Editing a minibinder against an omega-hydroxypalmitate O-feruloyl transferase-like protein

The target was an omega-hydroxypalmitate O-feruloyl transferase-like protein from Mesangiospermae.

Target sequence: MAESNGKAFELNVKQGEPTLVPPVEETQKGLYFLSNLDQNIAVIVRTIYCFKSEEMGNERAANIIKEALAKVLVHYYPLAGRLTISSEGKLIVDCTGDGAIFVEAEANCTLEDIGDTTKPDPVTLGKLVYDIPGAKNILEIPPLVAQVTTFKCGGFVLGLGINHCMFDGLGAMEFINAWGETARGLPLKVPPFLDRSPSALILRSSNKSR

Starting minibinder sequence: GMIIFFDIPYLYPFLEALEQGAEFDDDDEQEEMLRMMMENLEQMIEAVEDEEEREELEELYERFEEAFERFMERRR

Here is the predicted structure of the unmutated complex.
Amino acid sequence: MAESNGKAFELNVKQGEPTLVPPVEETQKGLYFLSNLDQNIAVIVRTIYCFKSEEMGNERAANIIKEALAKVLVHYYPLAGRLTISSEGKLIVDCTGDGAIFVEAEANCTLEDIGDTTKPDPVTLGKLVYDIPGAKNILEIPPLVAQVTTFKCGGFVLGLGINHCMFDGLGAMEFINAWGETARGLPLKVPPFLDRSPSALILRSSNKSR
Amino acid sequence: GMIIFFDIPYLYPFLEALEQGAEFDDDDEQEEMLRMMMENLEQMIEAVEDEEEREELEELYERFEEAFERFMERRR
């Protein structure tokens, strides 16, 4: 579809209503401590994944991704919980099963119109990640927020806001791969490792090679 | 194809924690995170049109540079 280059420089996204995606099955409940070092460093890492139209089927991609999220959260259930502060003032996760936030959205352009993704523009790309209205601090943001934005070309973008305190570096990638495999109807190849010691709860990689 | 970026309001509490001595469990991960944040800030400084906002971002970047240098000194 031929459009002026001006549309590529002004991304407009129409977000649908947010929904909660709890684990599809009942999960373990409880208050879990995060790593002592990570308890003072909480930051939302925003990640964008672009998919061309042939990868998932255009019209049902968001529903497939949403259903797969509910399934994979059974194994990654701390992501379906909420962050809070312990009586000792430490950051902890309450594994409530309340669910991750999921948003479906539509963009008024093609994926190609976004331009050079090797030079991220946080103002433009921020429209592809759901930002919780009125959140005053990082504790008010669930550990996982997801948005699937469909584009006119039939492709889509999965935009994630993930609190860094939930993962080591490999753990986040393993979660994303598990989610993708689940969306394709494949079983989990490598289940997540949960450090259940009282002093730490981190979704860690089970695979030590890169 | 993956892109990582950060929301500016959340960078301030993160930086304050680093300035107060907070650390990741994994030094390689902390270095990578700091480099990504500084790269993200450089791109924002280049893109922002308002001079006052640019100056504020440049000041934030300098604070990250100082924190990064202290972190790298502690590693070595």
């Amino acid at each position: 579809m031929a459009e002026s280059n001006g549309k590529a420089f002004e991304l407009n996204v129409k977000q649908g209503e947010p929904t909660l995606v709890p684990p599809v099955e009942e999960t373990q409940k409880g208050l879990y401590f995060l790593s002592n070092l990570d308890q003072n460093i909480a930051v939302i890492v925003r990640t964008i994944y672009c998919f061309k139209s042939e990868e998932m089927g255009n019209e049902r991609a968001a529903n497939i991704i949403k259903e797969a999220l509910a399934k994979v959260l059974v194994h990654y259930y701390p992501l379906a919980g909420r962050l809070t502060i312990s009586s000792e003032g430490k950051l902890i996760v309450d594994c409530t099963g309340d669910g991750a936030i999921f948003v479906e959205a539509e963009a008024n352009c093609t994926l190609e119109d976004i331009g050079d993704t090797t030079k991220p523009d946080p103002v433009t790309l921020g429209k592809l990640v759901y930002d919780i209205p009125g959140a005053k601090n990082i504790l008010e943001i669930p550990p996982l927020v997801a948005q699937v934005t469909t584009f006119k070309c039939g492709g889509f973008v999965l935009g994630l806001g993930i609190n860094h305190c939930m993962f080591d570096g490999l753990g986040a990638m393993e979660f994303i791969n598990a989610w993708g495999e689940t969306a394709r109807g494949l079983p989990l190849k490598v289940p997540p490792f949960l450090d259940r010691s009282p002093s730490a709860l981190i979704l860690r990689s089970s695979n030590k090679s890169r | 194809g993956m892109i990582i970026f950060f929301d500016i309001p959340y960078l301030y509490p993160f930086l304050e924690a680093l300035e107060q001595g907070a650390e990741f469990d994994d030094d390689d991960e902390q270095e990578e995170m700091l480099r990504m944040m500084m790269e993200n800030l450089e791109q924002m400084i280049e893109a922002v049109e308002d001079e006052e906002e640019r100056e504020e971002l440049e000041e934030l970047y300098e604070r990250f540079e100082e924190a990064f240098e202290r972190f790298m000194e502690r590693r070595r």

All structures and changes in binding described here were predicted by computation, and none was checked by measurement.

The first variant carried F24Y. Phe24, in a binder loop, lay against Ile41 and His164 of the target. Predicted binding was unchanged, and the starting design was kept. Tyr24 touched the same residues, suggesting that the ring did the work and the hydroxyl added little.

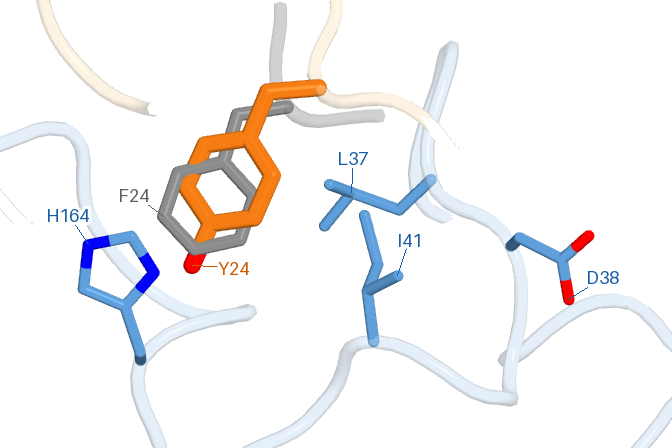
F24Y, with the old side chain in gray, the new one in orange, and target residues Leu37, Asp38, Ile41 and His164 in blue. These views use one predicted model apiece and draw its polar contacts as dashes; the text counts only contacts that most of the models share.

E23S shortened the neighboring loop residue, Glu23, which only grazed the target's Leu37, Asp38 and Ile41. Predicted affinity stayed about the same, and the edit was set aside. Ser23 just brushed Asp38, as might be expected of a position at the margin of the interface.

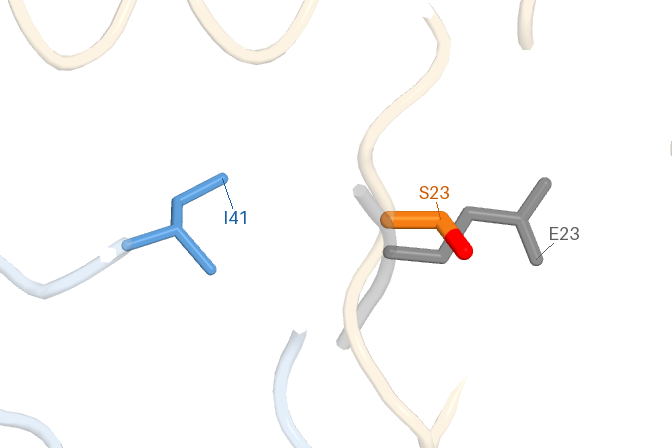
E23S beside target Ile41.

M33F altered the binder's second helix, where Met33 rested on the target's Val45 and His164. This variant was predicted to bind far more tightly and became the best design so far. Phe33 kept those contacts and also reached Val43, while binder Tyr10 gained a contact with target Asn137, and binder Val48 with target Pro122. A broad, rigid ring probably covered this largely nonpolar patch better than a flexible methionine.

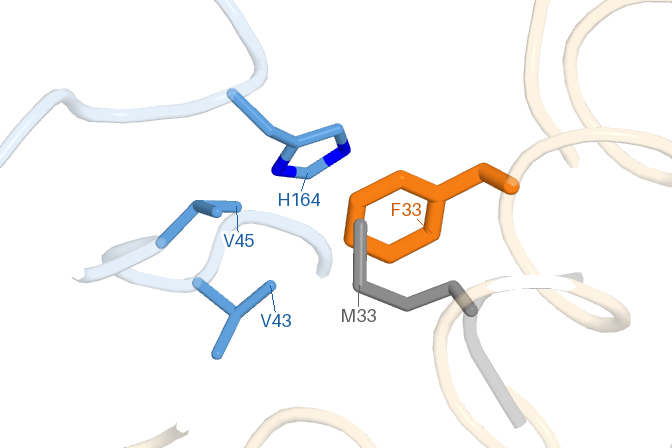
M33F with target Val43, Val45 and His164.

The next variant added F5I/D25E to the Phe33 design. Phe5, on the binder's strand, made a backbone hydrogen bond with target Arg46 and packed against Arg46, Ile48, Pro122, Leu125, Gly126 and Val129. Binder Asp25, in a loop, touched the target's Ser35 and Asn36 and hydrogen bonded to the Asn36 backbone. By the model, the variant was much less likely to bind, and it was dropped. It could not be placed reliably on the target, and this variant alone could not show which edit was responsible.

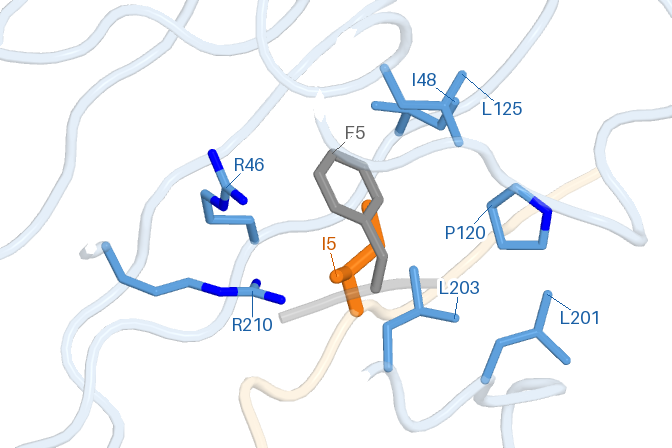
F5I from the F5I/D25E variant, with target residues including Arg46, Ile48, Pro120 and Leu125.

E23L put a hydrophobic side chain in place of binder Glu23, which now made only glancing contact with target Leu37. Predicted affinity was far lower, so Glu23 stayed. No dependable complex emerged, and the sparse contacts of Glu23 did not explain why. Since serine had been tolerated, this loop position may prefer a polar residue.

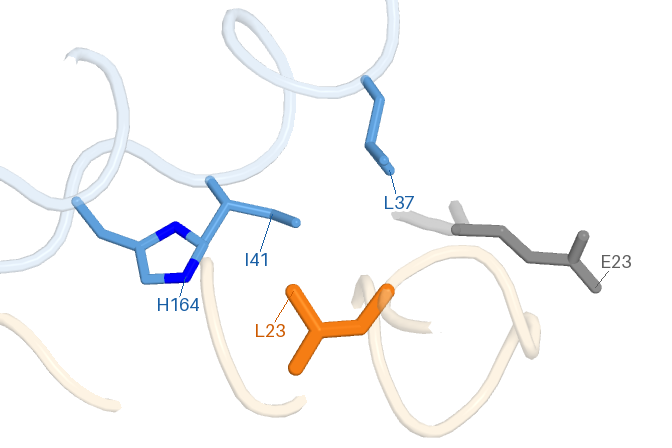
E23L near target Leu37, Ile41 and His164.

F5H/D7N changed both the binder's Phe5, with its broad nonpolar contacts, and its loop residue Asp7, which formed a salt bridge with target Arg46 but also lay near the negative Asp131. The pair was predicted to impair binding severely and was discarded. The binding arrangement became uncertain. A more polar ring at position 5 or the loss of the charge at position 7 could each have contributed.

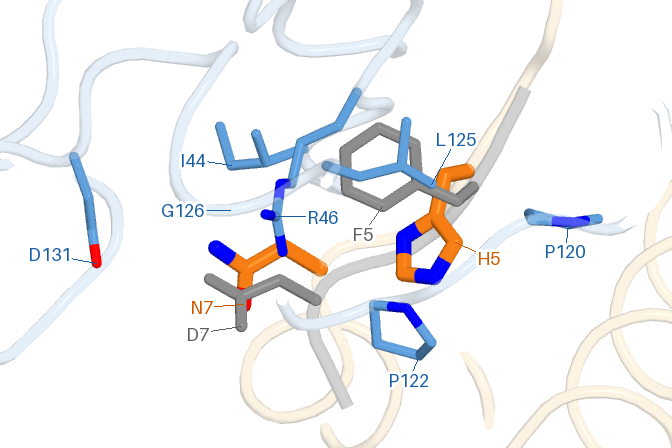
F5H/D7N with target residues including Arg46, Pro122, Leu125 and Asp131.

F5I was then made alone, replacing the ring that lay among the target's Arg46, Ile48, Pro122, Leu125, Gly126 and Val129. The variant was predicted to bind much more weakly, and Phe5 was retained. Again the model found no convincing placement, so F5I was enough to account for the F5I/D25E result. Isoleucine is hydrophobic and suits a strand, but it was probably too short to fill this site.

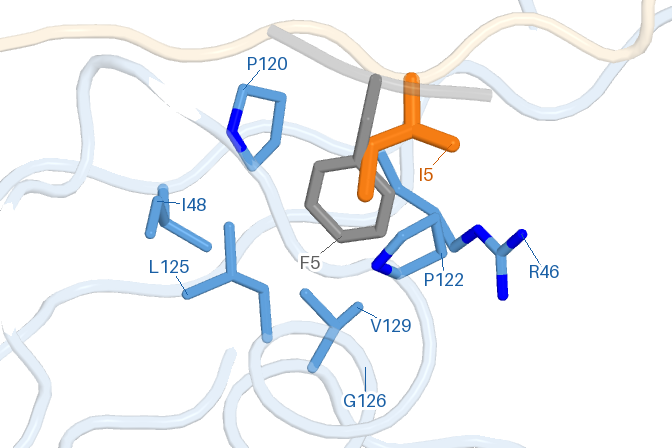
F5I with target Arg46, Ile48, Pro122, Leu125, Gly126 and Val129.

Y10F removed the hydroxyl from Tyr10, which sat in the binder's first helix against the target's Asn137, Ile138 and Ile141. Predicted binding was reduced, and the tyrosine stayed. Phe10 touched the same residues, and binder Gly1 even gained a backbone hydrogen bond with target Cys50, so the contacts left the decline unexplained.

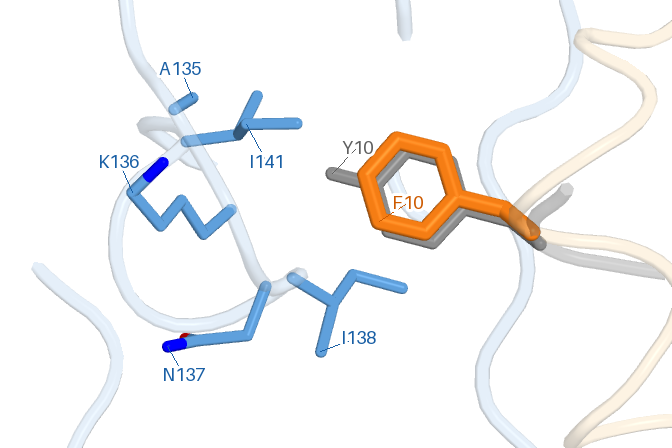
Y10F beside target residues including Asn137, Ile138 and Ile141.

M37I edited the second helix, where binder Met37 leaned on target Val43. Predicted affinity was lower, and the edit was not kept. Ile37 made no lasting contact with the target. Elsewhere, binder Phe6 shifted from target Val45 to Val43, and binder Val48 lost target Pro122. The long, unbranched methionine apparently spanned a gap that isoleucine could not.

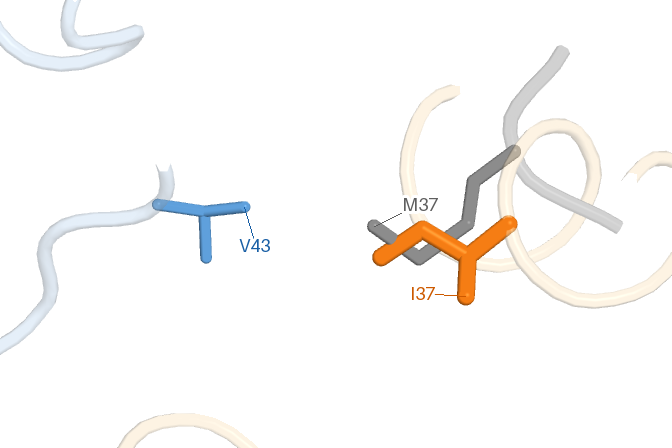
M37I with target Val43.

F33Y added a hydroxyl to the binder ring that covered the target's Val43, Val45 and His164. The model rated this variant far less likely to bind, and Phe33 remained. No trustworthy complex was obtained. The hydroxyl may have crowded a close fit or been buried without a hydrogen bonding partner.

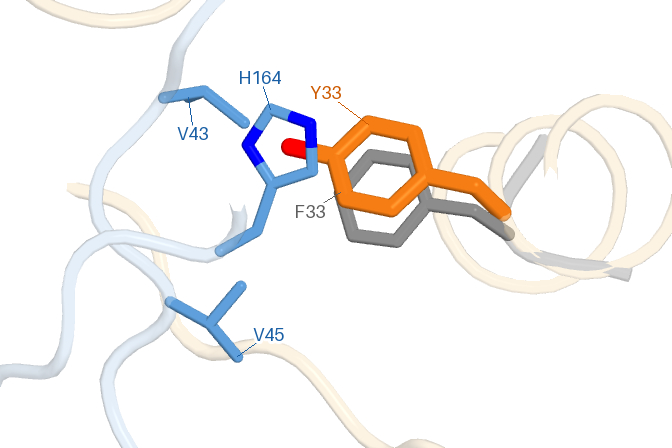
F33Y laid onto the earlier design's pose, with target Val43, Val45 and His164.

P13L replaced Pro13, a residue of the binder's first helix with no consistent target contact. Predicted binding was greatly reduced, and the proline was kept. The variant had no well-defined position on the target. Contacts offered no explanation, although proline may have shaped the helix in a way that positioned nearby Tyr10 and Phe14.

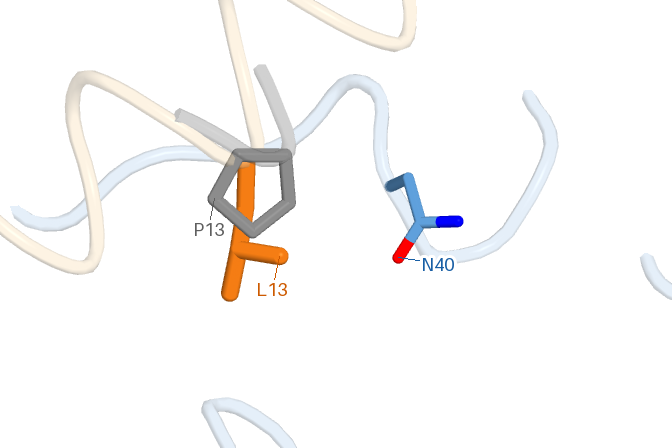
P13L laid onto the earlier design's pose, near target Asn40.

M2P changed the residue just before the binder's strand, where Met2 packed against the target's Thr47 and Tyr49. The edit was predicted to improve binding, and the design with Pro2 and Phe33 became the best so far. Pro2 had the same partners as Met2, so new contacts did not explain the gain. Proline restricts the backbone and may have steadied the start of the strand.

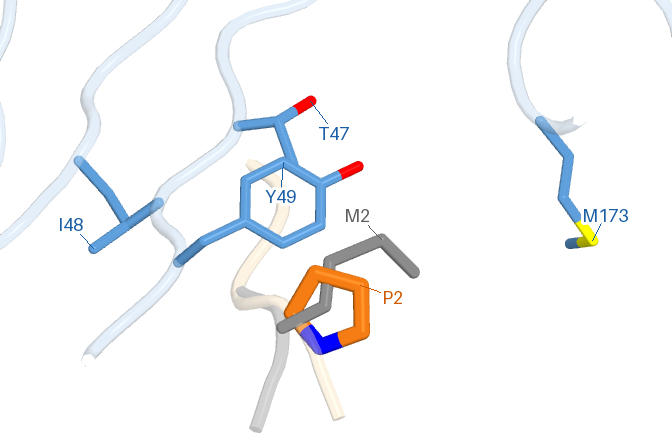
M2P with target Thr47, Ile48, Tyr49 and Met173.

D25E/A47S was made on this new design. Binder Asp25 lay against the target's Ser35 and Asn36, hydrogen bonding to the latter's backbone, and binder Ala47, in the second helix, touched the target's Lys119, Pro120 and Asp121. Predicted affinity was essentially unchanged, and neither edit was carried forward. Glu25 hydrogen bonded to Ser35 instead, while Ser47 kept Lys119 and Pro120 but lost Asp121. Both positions seemed to tolerate conservative changes, though opposing effects could have canceled.

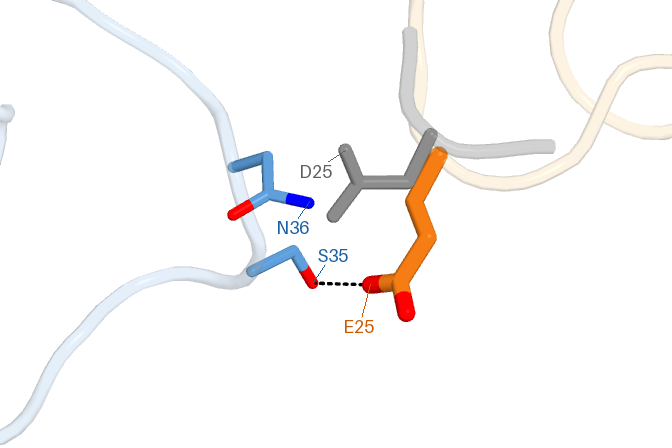
D25E from the D25E/A47S variant, with target Ser35 and Asn36.

E23S was revisited in the Pro2 design, where binder Glu23 had no persistent contact with the target. It made no appreciable difference to predicted binding and was left out. Ser23 only skimmed the target's Asp38 and Ile41, again suggesting a peripheral role.

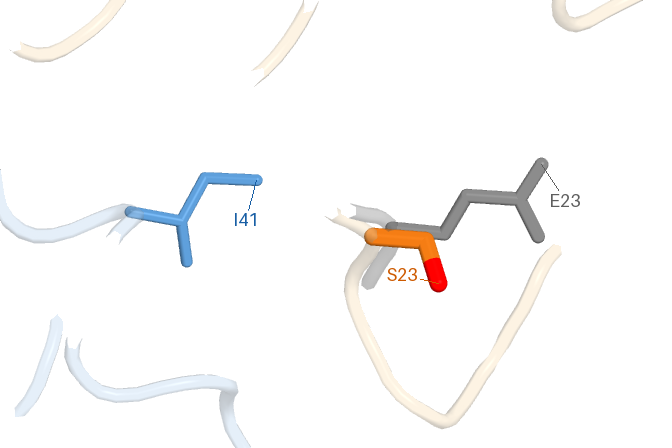
E23S in the Pro2 design, beside target Ile41.

D7S/P9K changed binder Asp7, still paired with target Arg46 and close to target Asp131, together with Pro9, which lay in the binder's first helix without a regular target partner. Predicted affinity was higher, and both edits joined the best design so far. Ser7 gave up the salt bridge and only lightly touched Arg46, while Lys9 formed a salt bridge with Asp131. Exchanging repulsion for attraction near Asp131 plausibly outweighed the lost pairing, but neither edit was tested alone.

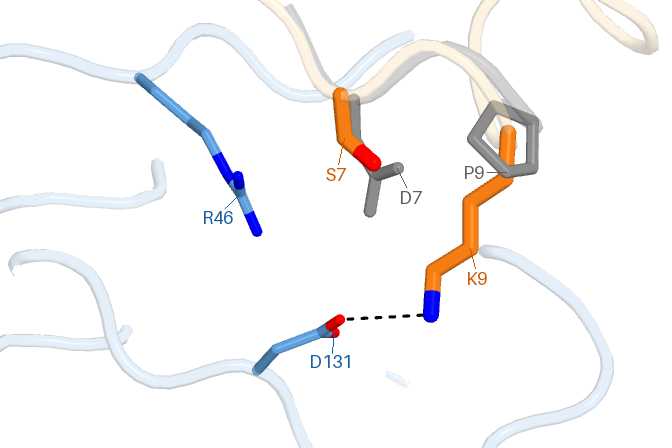
D7S/P9K with target Arg46 and Asp131.

F5I/A47K followed. Binder Phe5 now touched target Pro120 as well as its earlier partners, and binder Ala47 rested on the target's Lys119 and Pro120. This variant was predicted to bind far more weakly and was rejected. Its position on the target could not be settled. Besides removing the ring, it put a long, positive side chain where it might crowd or repel Lys119.

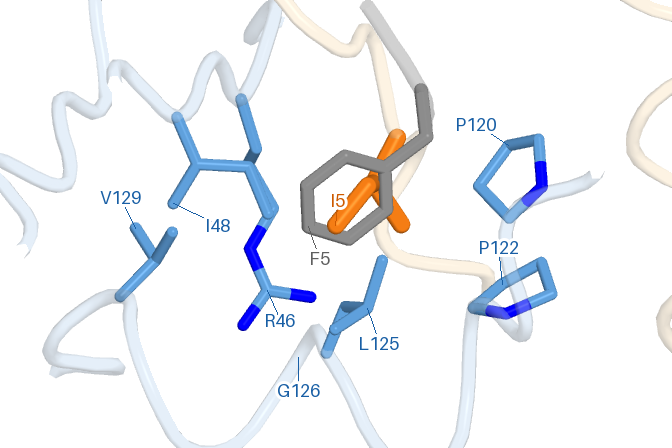
F5I from the F5I/A47K variant, with target residues including Arg46, Ile48, Pro120 and Leu125.

F5I was also made alone in the design containing Ser7 and Lys9, where Phe5 reached from target Arg46 and Ile48 across to Pro120, Pro122, Leu125, Gly126 and Val129. Predicted binding was reduced, though less sharply than with the earlier F5I variants, and Phe5 stayed. Ile5 kept the backbone hydrogen bond and the packing against Arg46, Ile48 and Leu125, but lost the rest. Binder Ile3 also lost its packing against target Ile48 and Thr117, while binder Ser7 settled against Arg46. The shorter side chain apparently underfilled the site, and the milder result suggested that A47K had added to the preceding decline.

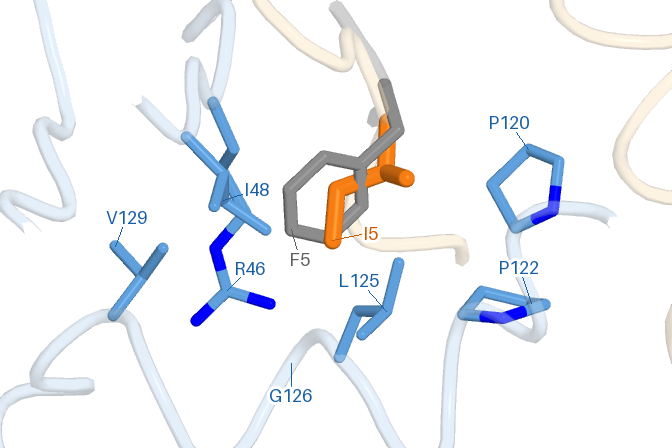
F5I in the Ser7 and Lys9 design, with target Arg46, Ile48, Pro120, Pro122, Leu125, Gly126 and Val129.

The best design overall carried M2P/D7S/P9K/M33F. It formed a confidently modelled interface and was predicted to bind far more tightly than the starting design.

Final minibinder sequence: GPIIFFSIKYLYPFLEALEQGAEFDDDDEQEEFLRMMMENLEQMIEAVEDEEEREELEELYERFEEAFERFMERRR

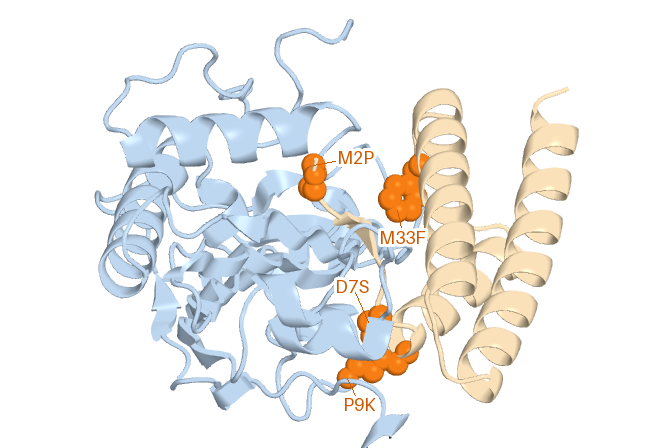
The final complex, with the target in pale blue, the binder in pale orange, and side chains that differ from the start as orange spheres.

For this target, the predictions favored a short binder strand whose Ile3 and Phe5 made backbone hydrogen bonds with target Ile48 and Arg46, preceded by a proline against target Thr47 and Tyr49. They favored phenylalanine at binder position 5, reaching toward target Pro122, Leu125 and Val129, and at position 33, covering target Val43, Val45 and His164. In support were the long Met37 on target Val43, Tyr10 on target Ile141, and either phenylalanine or tyrosine at position 24 against target Ile41 and His164. Near target Asp131, a neutral Ser7 together with a positive Lys9 was preferred.

The predictions disfavored isoleucine at binder positions 5 and 37, tyrosine at 33, phenylalanine at 10, and probably lysine at 47, where a small residue fitted. They also disfavored leucine in place of Pro13 or Glu23, showing that a residue with little or no target contact was not necessarily free to change.